Antibody Fv variants against human RBM26

The target is human RNA-binding protein 26 (RBM26): TKLELRKVPPELNNISKLNEHFSRFGTLVNLQVAYNGDPEGALIQFATYEEAKKAISSTEAVLNNRFIKVYWHRE

The starting Fv, with its heavy (H:) and light (L:) chains each numbered sequentially, is: VH: QVQLQESGAGLVKPSETLSLTCGVAGGSFSNYLWSWIRQPPGKGLEWIGEIKHSGSTGYNPSLKSRVTISVDTSKSQFSLKLSSVTAADTAVYYCARGPFYSYLDTGWFDYWGQGTLVTVSS VL: DIQMTQSPSILSASVGDRVTITCRASQSISSWLAWYQQKPGKAPTLVIYDASSLESGVPSRFSGTESGTEFTLTISSLQPDDFATYYCQQYDRYPLTFGQGTKLEIK

The predicted pose of the binder on its target:
Amino acid sequence: TKLELRKVPPELNNISKLNEHFSRFGTLVNLQVAYNGDPEGALIQFATYEEAKKAISSTEAVLNNRFIKVYWHRE
Amino acid sequence: QVQLQESGAGLVKPSETLSLTCGVAGGSFSNYLWSWIRQPPGKGLEWIGEIKHSGSTGYNPSLKSRVTISVDTSKSQFSLKLSSVTAADTAVYYCARGPFYSYLDTGWFDYWGQGTLVTVSS
Amino acid sequence: DIQMTQSPSILSASVGDRVTITCRASQSISSWLAWYQQKPGKAPTLVIYDASSLESGVPSRFSGTESGTEFTLTISSLQPDDFATYYCQQYDRYPLTFGQGTKLEIK
């Protein structure tokens, strides 16, 4: 249910901006900016797998930035 | 082969809007990024922005408040509007194409127009 | 913004010389770098993409290499047609940015 973002511009890597984009796909239960010490990284957790799958499968560019990368988070 | 040609007014008054069109011949519009790049006389190159066939854009933050790039696929054209121009906007303006793949990072420009000089002057 | 710094600004060389032009990125850009050639009064033309891949139709005397954030364009035996200004350009992040250029002149 967790997605990891990379290459997020630091000026957009904040709770408000990320929530604005990702809440369209489902209910967010966790959102961490500057994840794992990476100022360009973030962690997004949805309530369900289907919501997370909808988000990562979207062809829409994250925050209108084609360089932002979305991966399934692995523990 | 694909050919790109810029057209539009070569002289624009300060505070007005610079407007250019790039005509595209000999190729498909899909699977490419269509870009505007400018070069002030005797100086380097500055990326202005890009547009996909879908109409999705990316702009240089330094120009974002003044720039609009649009596409008209029925005419095989894309365009640039730059509002509120000053003398600093005097440059040769190029349109350019680069490949786009949704799963790869791209952003080089494999074909360029010949360029058109736009002078901003009273 | 990622700054691309080229060196030297001007390079004088003779036909037949091996020349190198360098470009340094202000942060890691992976291999997402292109090289362009521009002759006076003309548009740039693509030489190298993905740091080391030669564009179709470009002579094999051109090559590109990378090490960390430093990128090098090499012309193994300079020809008269190669006198031009060369630009590097990164495409790892918005905005796309170019180096300031290296002018390659006849000695």

All structures and binding changes here are computed rather than measured, and reflect how a structure prediction rates each variant's interface.

Trial 1. H:L104 has no consistent target contact, while L:Y94 rests against target N65 and F67. What do H:L104S in CDR-H3 and L:Y94H in CDR-L3 do together?

Prediction: The pair is predicted to weaken binding greatly, so the starting design remains the parent sequence, the best so far and the basis for the next edits. The modelled complex is too uncertain to show new contacts. The smaller, more polar histidine may cover target F67 poorly, though the serine could also be responsible.

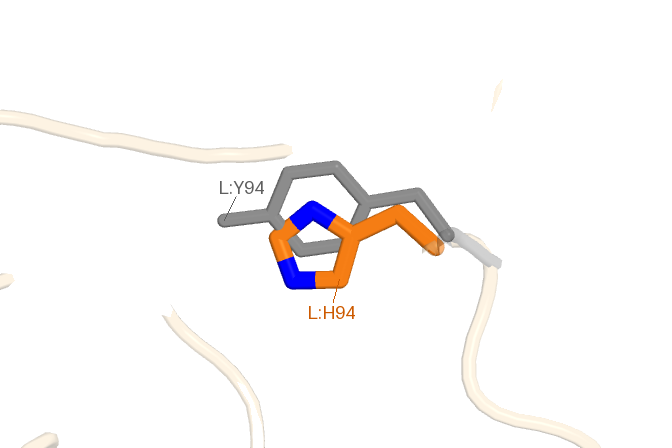
L:Y94H is shown with the old side chain gray and the new one orange; target residues, blue in these close-ups, are too distant to appear here. Dashes in these pictures mark polar contacts in a single prediction; a bond that most other predictions lack is treated as absent in the text.

Trial 2. What if H:L104S is paired with L:Y94Q, putting a flexible amide in place of the ring that meets target N65 and F67?

Prediction: Binding is again predicted to weaken sharply, and the parent sequence stays. No reliable placement on the target emerges. Losing the tyrosine ring is a plausible cause, but both trials also share H:L104S.

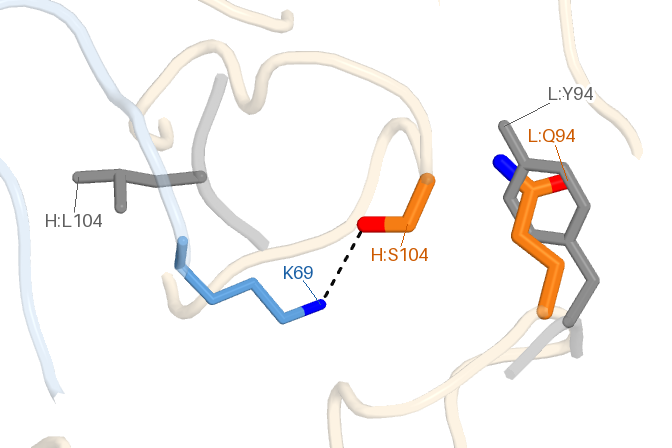
L:Y94Q and H:L104S are shown with target K69.

Trial 3. In CDR-L3, L:D92 holds target K7 through a salt bridge and a hydrogen bond from its own backbone, and L:Y94 touches target N65 and F67. How do L:D92W and L:Y94L fare?

Prediction: These edits are predicted to weaken binding severely and are dropped. The new contacts cannot be read with confidence. Tryptophan cannot supply the negative charge that suits a lysine, and leucine lacks tyrosine's flat face, so either edit could be costly.

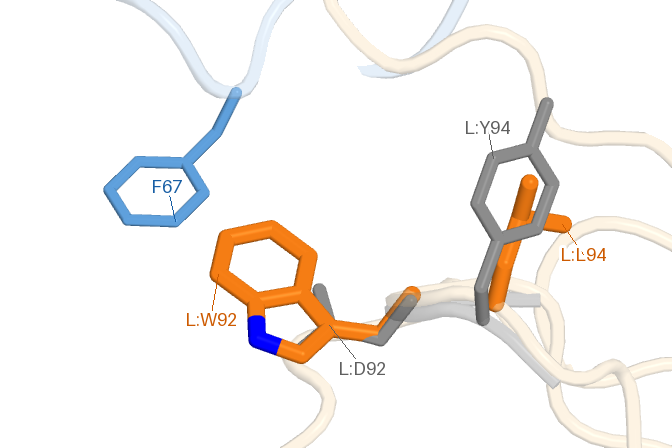
L:D92W and L:Y94L are shown with target F67.

Trial 4. Neither H:L104 in CDR-H3 nor L:S30 in CDR-L1 touches the target consistently. What follows from H:L104T and L:S30D?

Prediction: Together they are predicted to strengthen binding, and both enter the parent sequence. Neither new residue makes a stable contact at this stage, so direct contacts do not explain the gain. Aspartate might attract the target's lysines from a distance, but the two edits' contributions cannot be separated.

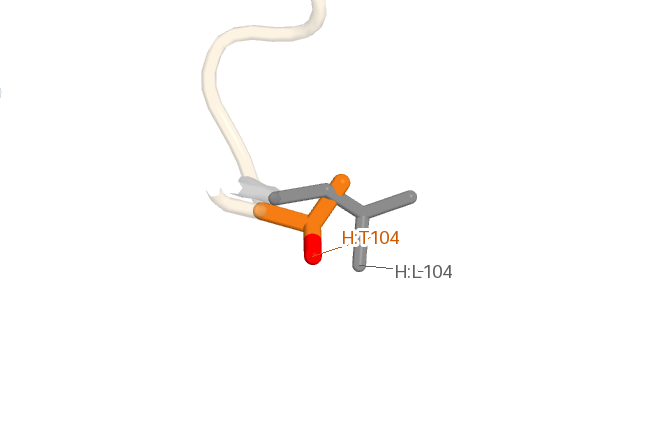
H:L104T is shown, with no target residue near enough to draw.

Trial 5. L:D30 has no regular partner, and L:Y91 in CDR-L3 only grazes target F67. What is the effect of L:D30S with L:Y91S?

Prediction: The combination is predicted to weaken binding greatly and is not kept. The Fv has no dependable position on the target. The tyrosine may shape the surface around target F67 despite its light contact, or the loss of the aspartate's charge may matter.

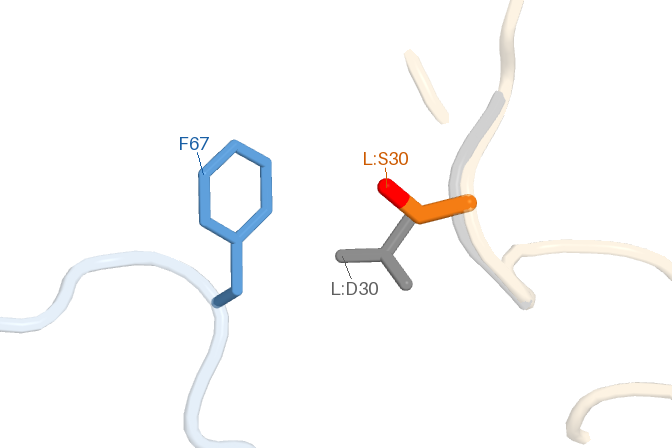
L:D30S is shown in a view that includes target F67.

Trial 6. Suppose L:D30S comes with L:Y91H, retaining a ring at the position that brushes target F67. How does binding respond?

Prediction: It is predicted to weaken sharply here too, leaving the parent sequence unchanged. The bound arrangement is again uncertain. Histidine may be too small or polar to replace tyrosine, but the shared L:D30S could account for both results.

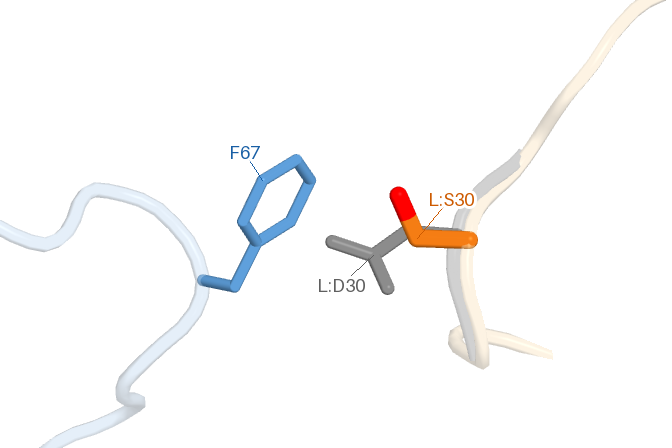
L:D30S in this variant is shown along with target F67.

Trial 7. H:L33 in CDR-H1 lies against target R66, while L:R93 in CDR-L3 touches target K7 and forms a salt bridge with target E40. What happens with H:L33P and L:R93L?

Prediction: A large weakening of binding is predicted, and neither edit is kept. There is no trustworthy complex to inspect. Leucine gives up the charge pairing with target E40, and proline may distort the backbone beside target R66.

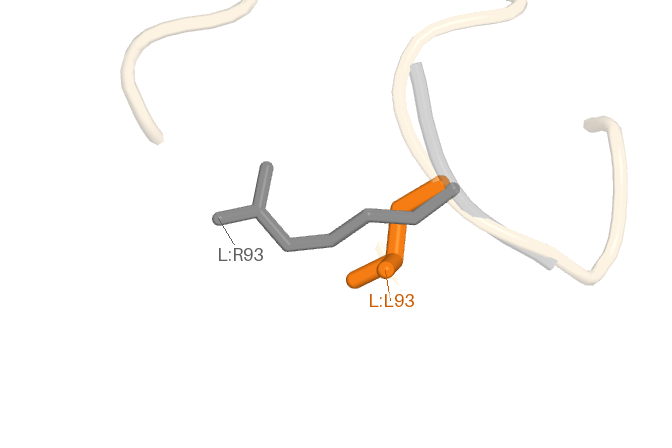
L:R93L is shown, with no target residue within drawing range.

Trial 8. The backbone of H:T106 in CDR-H3 hydrogen-bonds to target R66, whereas L:D30 has no lasting contact. What do H:T106P and L:D30S bring?

Prediction: They are predicted to weaken binding greatly, so the parent sequence stands. The docking is too doubtful to assign contacts. Proline restricts the backbone and could bend the loop away from target R66, although L:D30S again clouds the interpretation.

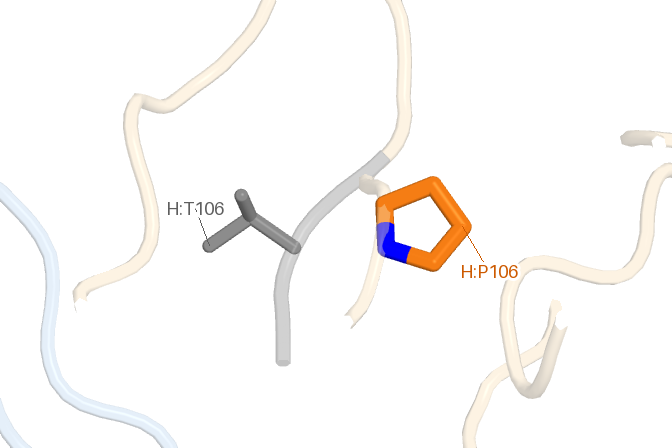
H:T106P is shown without target residues, as none lies close enough.

Trial 9. L:R93 meets target K7 and E40, and L:D30 has no fixed partner. How does L:R93I combined with L:D30S compare with the parent sequence?

Prediction: This variant is predicted to weaken binding severely, yields no reliable binding geometry and is set aside. Both hydrophobic replacements of L:R93 remove the charge that pairs with target E40, which suggests that this salt bridge matters. Neither is tested alone, however, and every variant carrying L:D30S also fares badly.

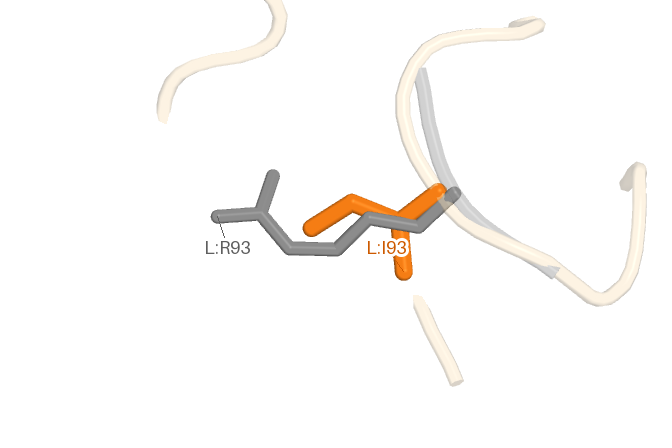
L:R93I is shown, with no target residue close enough to include.

Trial 10. H:L33 sits against target R66, and H:G58 in CDR-H2 makes no consistent contact. What comes of H:L33Y and H:G58N?

Prediction: The pair is predicted to strengthen binding greatly, and both edits join the parent sequence. H:Y33 lies against target R66, and H:N58 hydrogen-bonds to the backbone of target N64. An aromatic face generally suits arginine's flat, charged end, and asparagine offers a side-chain bond that glycine cannot, so both may help.

The Fv also shifts on the target. Target T59 gains a hydrogen bond from H:N31, another to its backbone from H:K52, and contact with H:F100. Meanwhile H:D105 loses salt bridges to target K7 and K69, and the H:T106 backbone loses its bond to target R66. The benefit may come from this whole rearrangement.

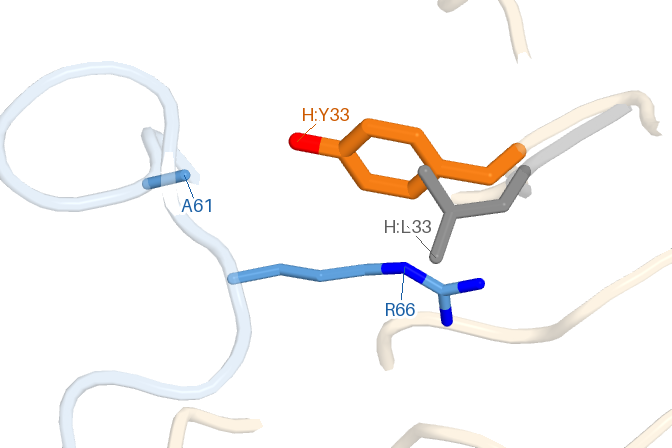
H:L33Y is shown with target A61 and R66, the old binder overlaid on the new pose.

Trial 11. In CDR-H3, H:G98 just brushes target R66. H:Y103 nestles among target I56, E60, A61, V62 and V70, hydrogen-bonds to the E60 backbone, and bonds through its own backbone to target K69. What do H:G98Y and H:Y103L do?

Prediction: Binding is predicted to weaken sharply, and the edits are discarded. H:L103 still touches target I56, V62 and V70 and makes a backbone-to-backbone bond with V70, but no longer engages E60, A61 or K69. H:Y98 presses against target R66, and the H:D105 backbone bonds to target K69. However, H:N31 and H:F100 let go of target T59, and H:T106 loses a hydrogen bond to target R66. Leucine probably fills the tyrosine's site incompletely, while a ring at H:98 may displace its neighbours.

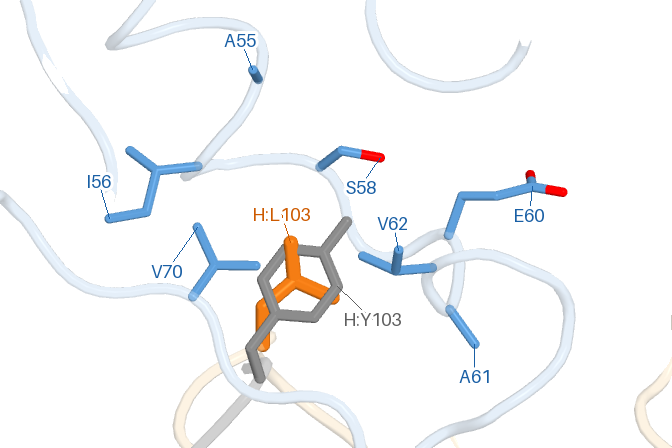
H:Y103L is shown with target A55, I56, S58, E60, A61, V62 and V70.

Trial 12. L:Y94 still rests on target N65 and F67. What does L:Y94W do alone?

Prediction: This single edit is predicted to weaken binding greatly, so tyrosine stays. Tryptophan keeps both contacts and adds target R66, while H:Y103 gains packing against target K69. Yet H:T57 and H:N58 lose their hydrogen bonds to target N64, and H:T106 loses contact with target F67. The larger ring seems to disturb the neighbouring heavy-chain fit, costing more than its extra surface provides.

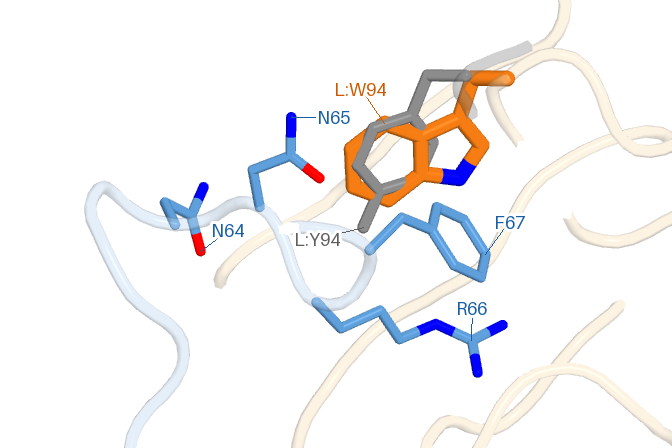
L:Y94W is shown with target N64, N65, R66 and F67.

Trial 13. H:G98 scarcely reaches target R66, while H:T106 hydrogen-bonds to that arginine and lies against both it and target F67. What results from H:G98Y with H:T106D?

Prediction: The edits are predicted to weaken binding by a wide margin and are not carried forward. H:D106 forms salt bridges with target R66 and K69 but leaves F67, and H:Y98 contacts target R66. H:Y103 adds packing against target K69, and the L:D92 backbone bonds to target K7. Against this, H:N31 loses its bond to target T59, and H:F100 and H:Y103 lose target A61. Both H:G98Y variants loosen the hold on target T59, which suggests crowding, though the aspartate may also suit its site less well than threonine.

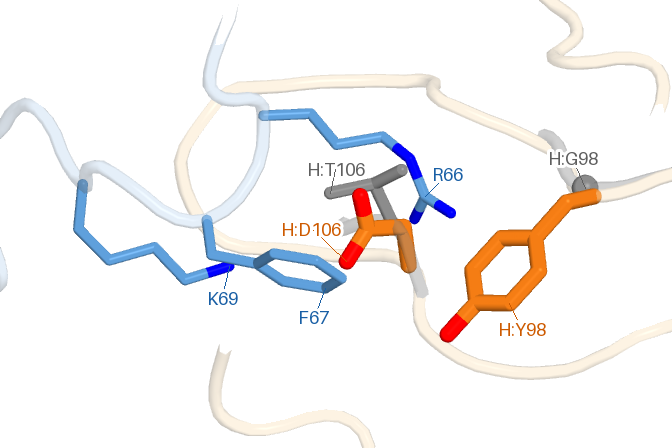
H:T106D and H:G98Y are shown with target R66, F67 and K69.

Trial 14. H:K52 in CDR-H2 hydrogen-bonds to the backbone of target T59, and H:G98 skims target R66. How do H:K52Y and H:G98S fare?

Prediction: They are predicted to strengthen binding, and both pass into the parent sequence. H:Y52 keeps the bond to the target T59 backbone, H:S98 adds one to target R66, and H:F100 gains contact with target E60. Serine probably offers the arginine a partner without tyrosine's bulk, but the edit at H:52 may contribute as well.

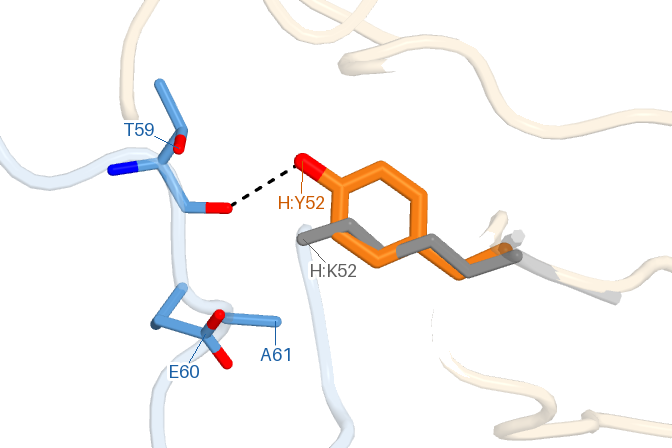
H:K52Y is shown with target T59, E60 and A61.

The best design overall carries H:L33Y, H:K52Y, H:G58N, H:G98S, H:L104T and L:S30D, which together are predicted to strengthen binding greatly over the start. Its sequence is: VH: QVQLQESGAGLVKPSETLSLTCGVAGGSFSNYYWSWIRQPPGKGLEWIGEIYHSGSTNYNPSLKSRVTISVDTSKSQFSLKLSSVTAADTAVYYCARSPFYSYTDTGWFDYWGQGTLVTVSS VL: DIQMTQSPSILSASVGDRVTITCRASQSIDSWLAWYQQKPGKAPTLVIYDASSLESGVPSRFSGTESGTEFTLTISSLQPDDFATYYCQQYDRYPLTFGQGTKLEIK

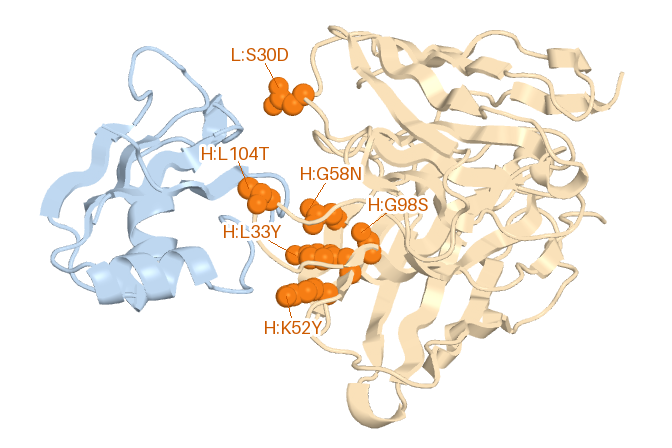
The whole final complex is shown with the target pale blue, the binder pale orange and the side chains that differ from the start as orange spheres.

The predictions favor a binder that surrounds two target loop residues, R66 and F67. R66 takes an acid at H:E50, aromatic rings at H:Y33 and H:F100, and small hydroxyl side chains at H:S98 and H:T106. F67 is covered by L:Y91, L:Y94, L:L96 and H:T106, with tyrosine clearly preferred to tryptophan at L:94.

Nearby, the favored design uses H:Y103 both to cover target I56, V62 and V70 and to bond to the E60 backbone. Hydrogen-bonding partners hold target T59 (H:N31 and H:Y52) and N64 (H:N58 and the H:T57 backbone), while L:W32 meets target K69 and H:T104 now touches target Y71. Charges are complementary in the final model, with L:D30 and L:D92 pairing with target K7, and L:R93 with target E40.

The predictions disfavor variants that remove those charges, replace the tyrosines at L:91, L:94 or H:103, or put proline at H:33 or H:106, aspartate at H:106 or a bulky ring at H:98. Most of these warnings rest on paired edits, so they are firmest for the combinations tried. An added contact is not expected to help if it costs the hydrogen bonds and packing around it.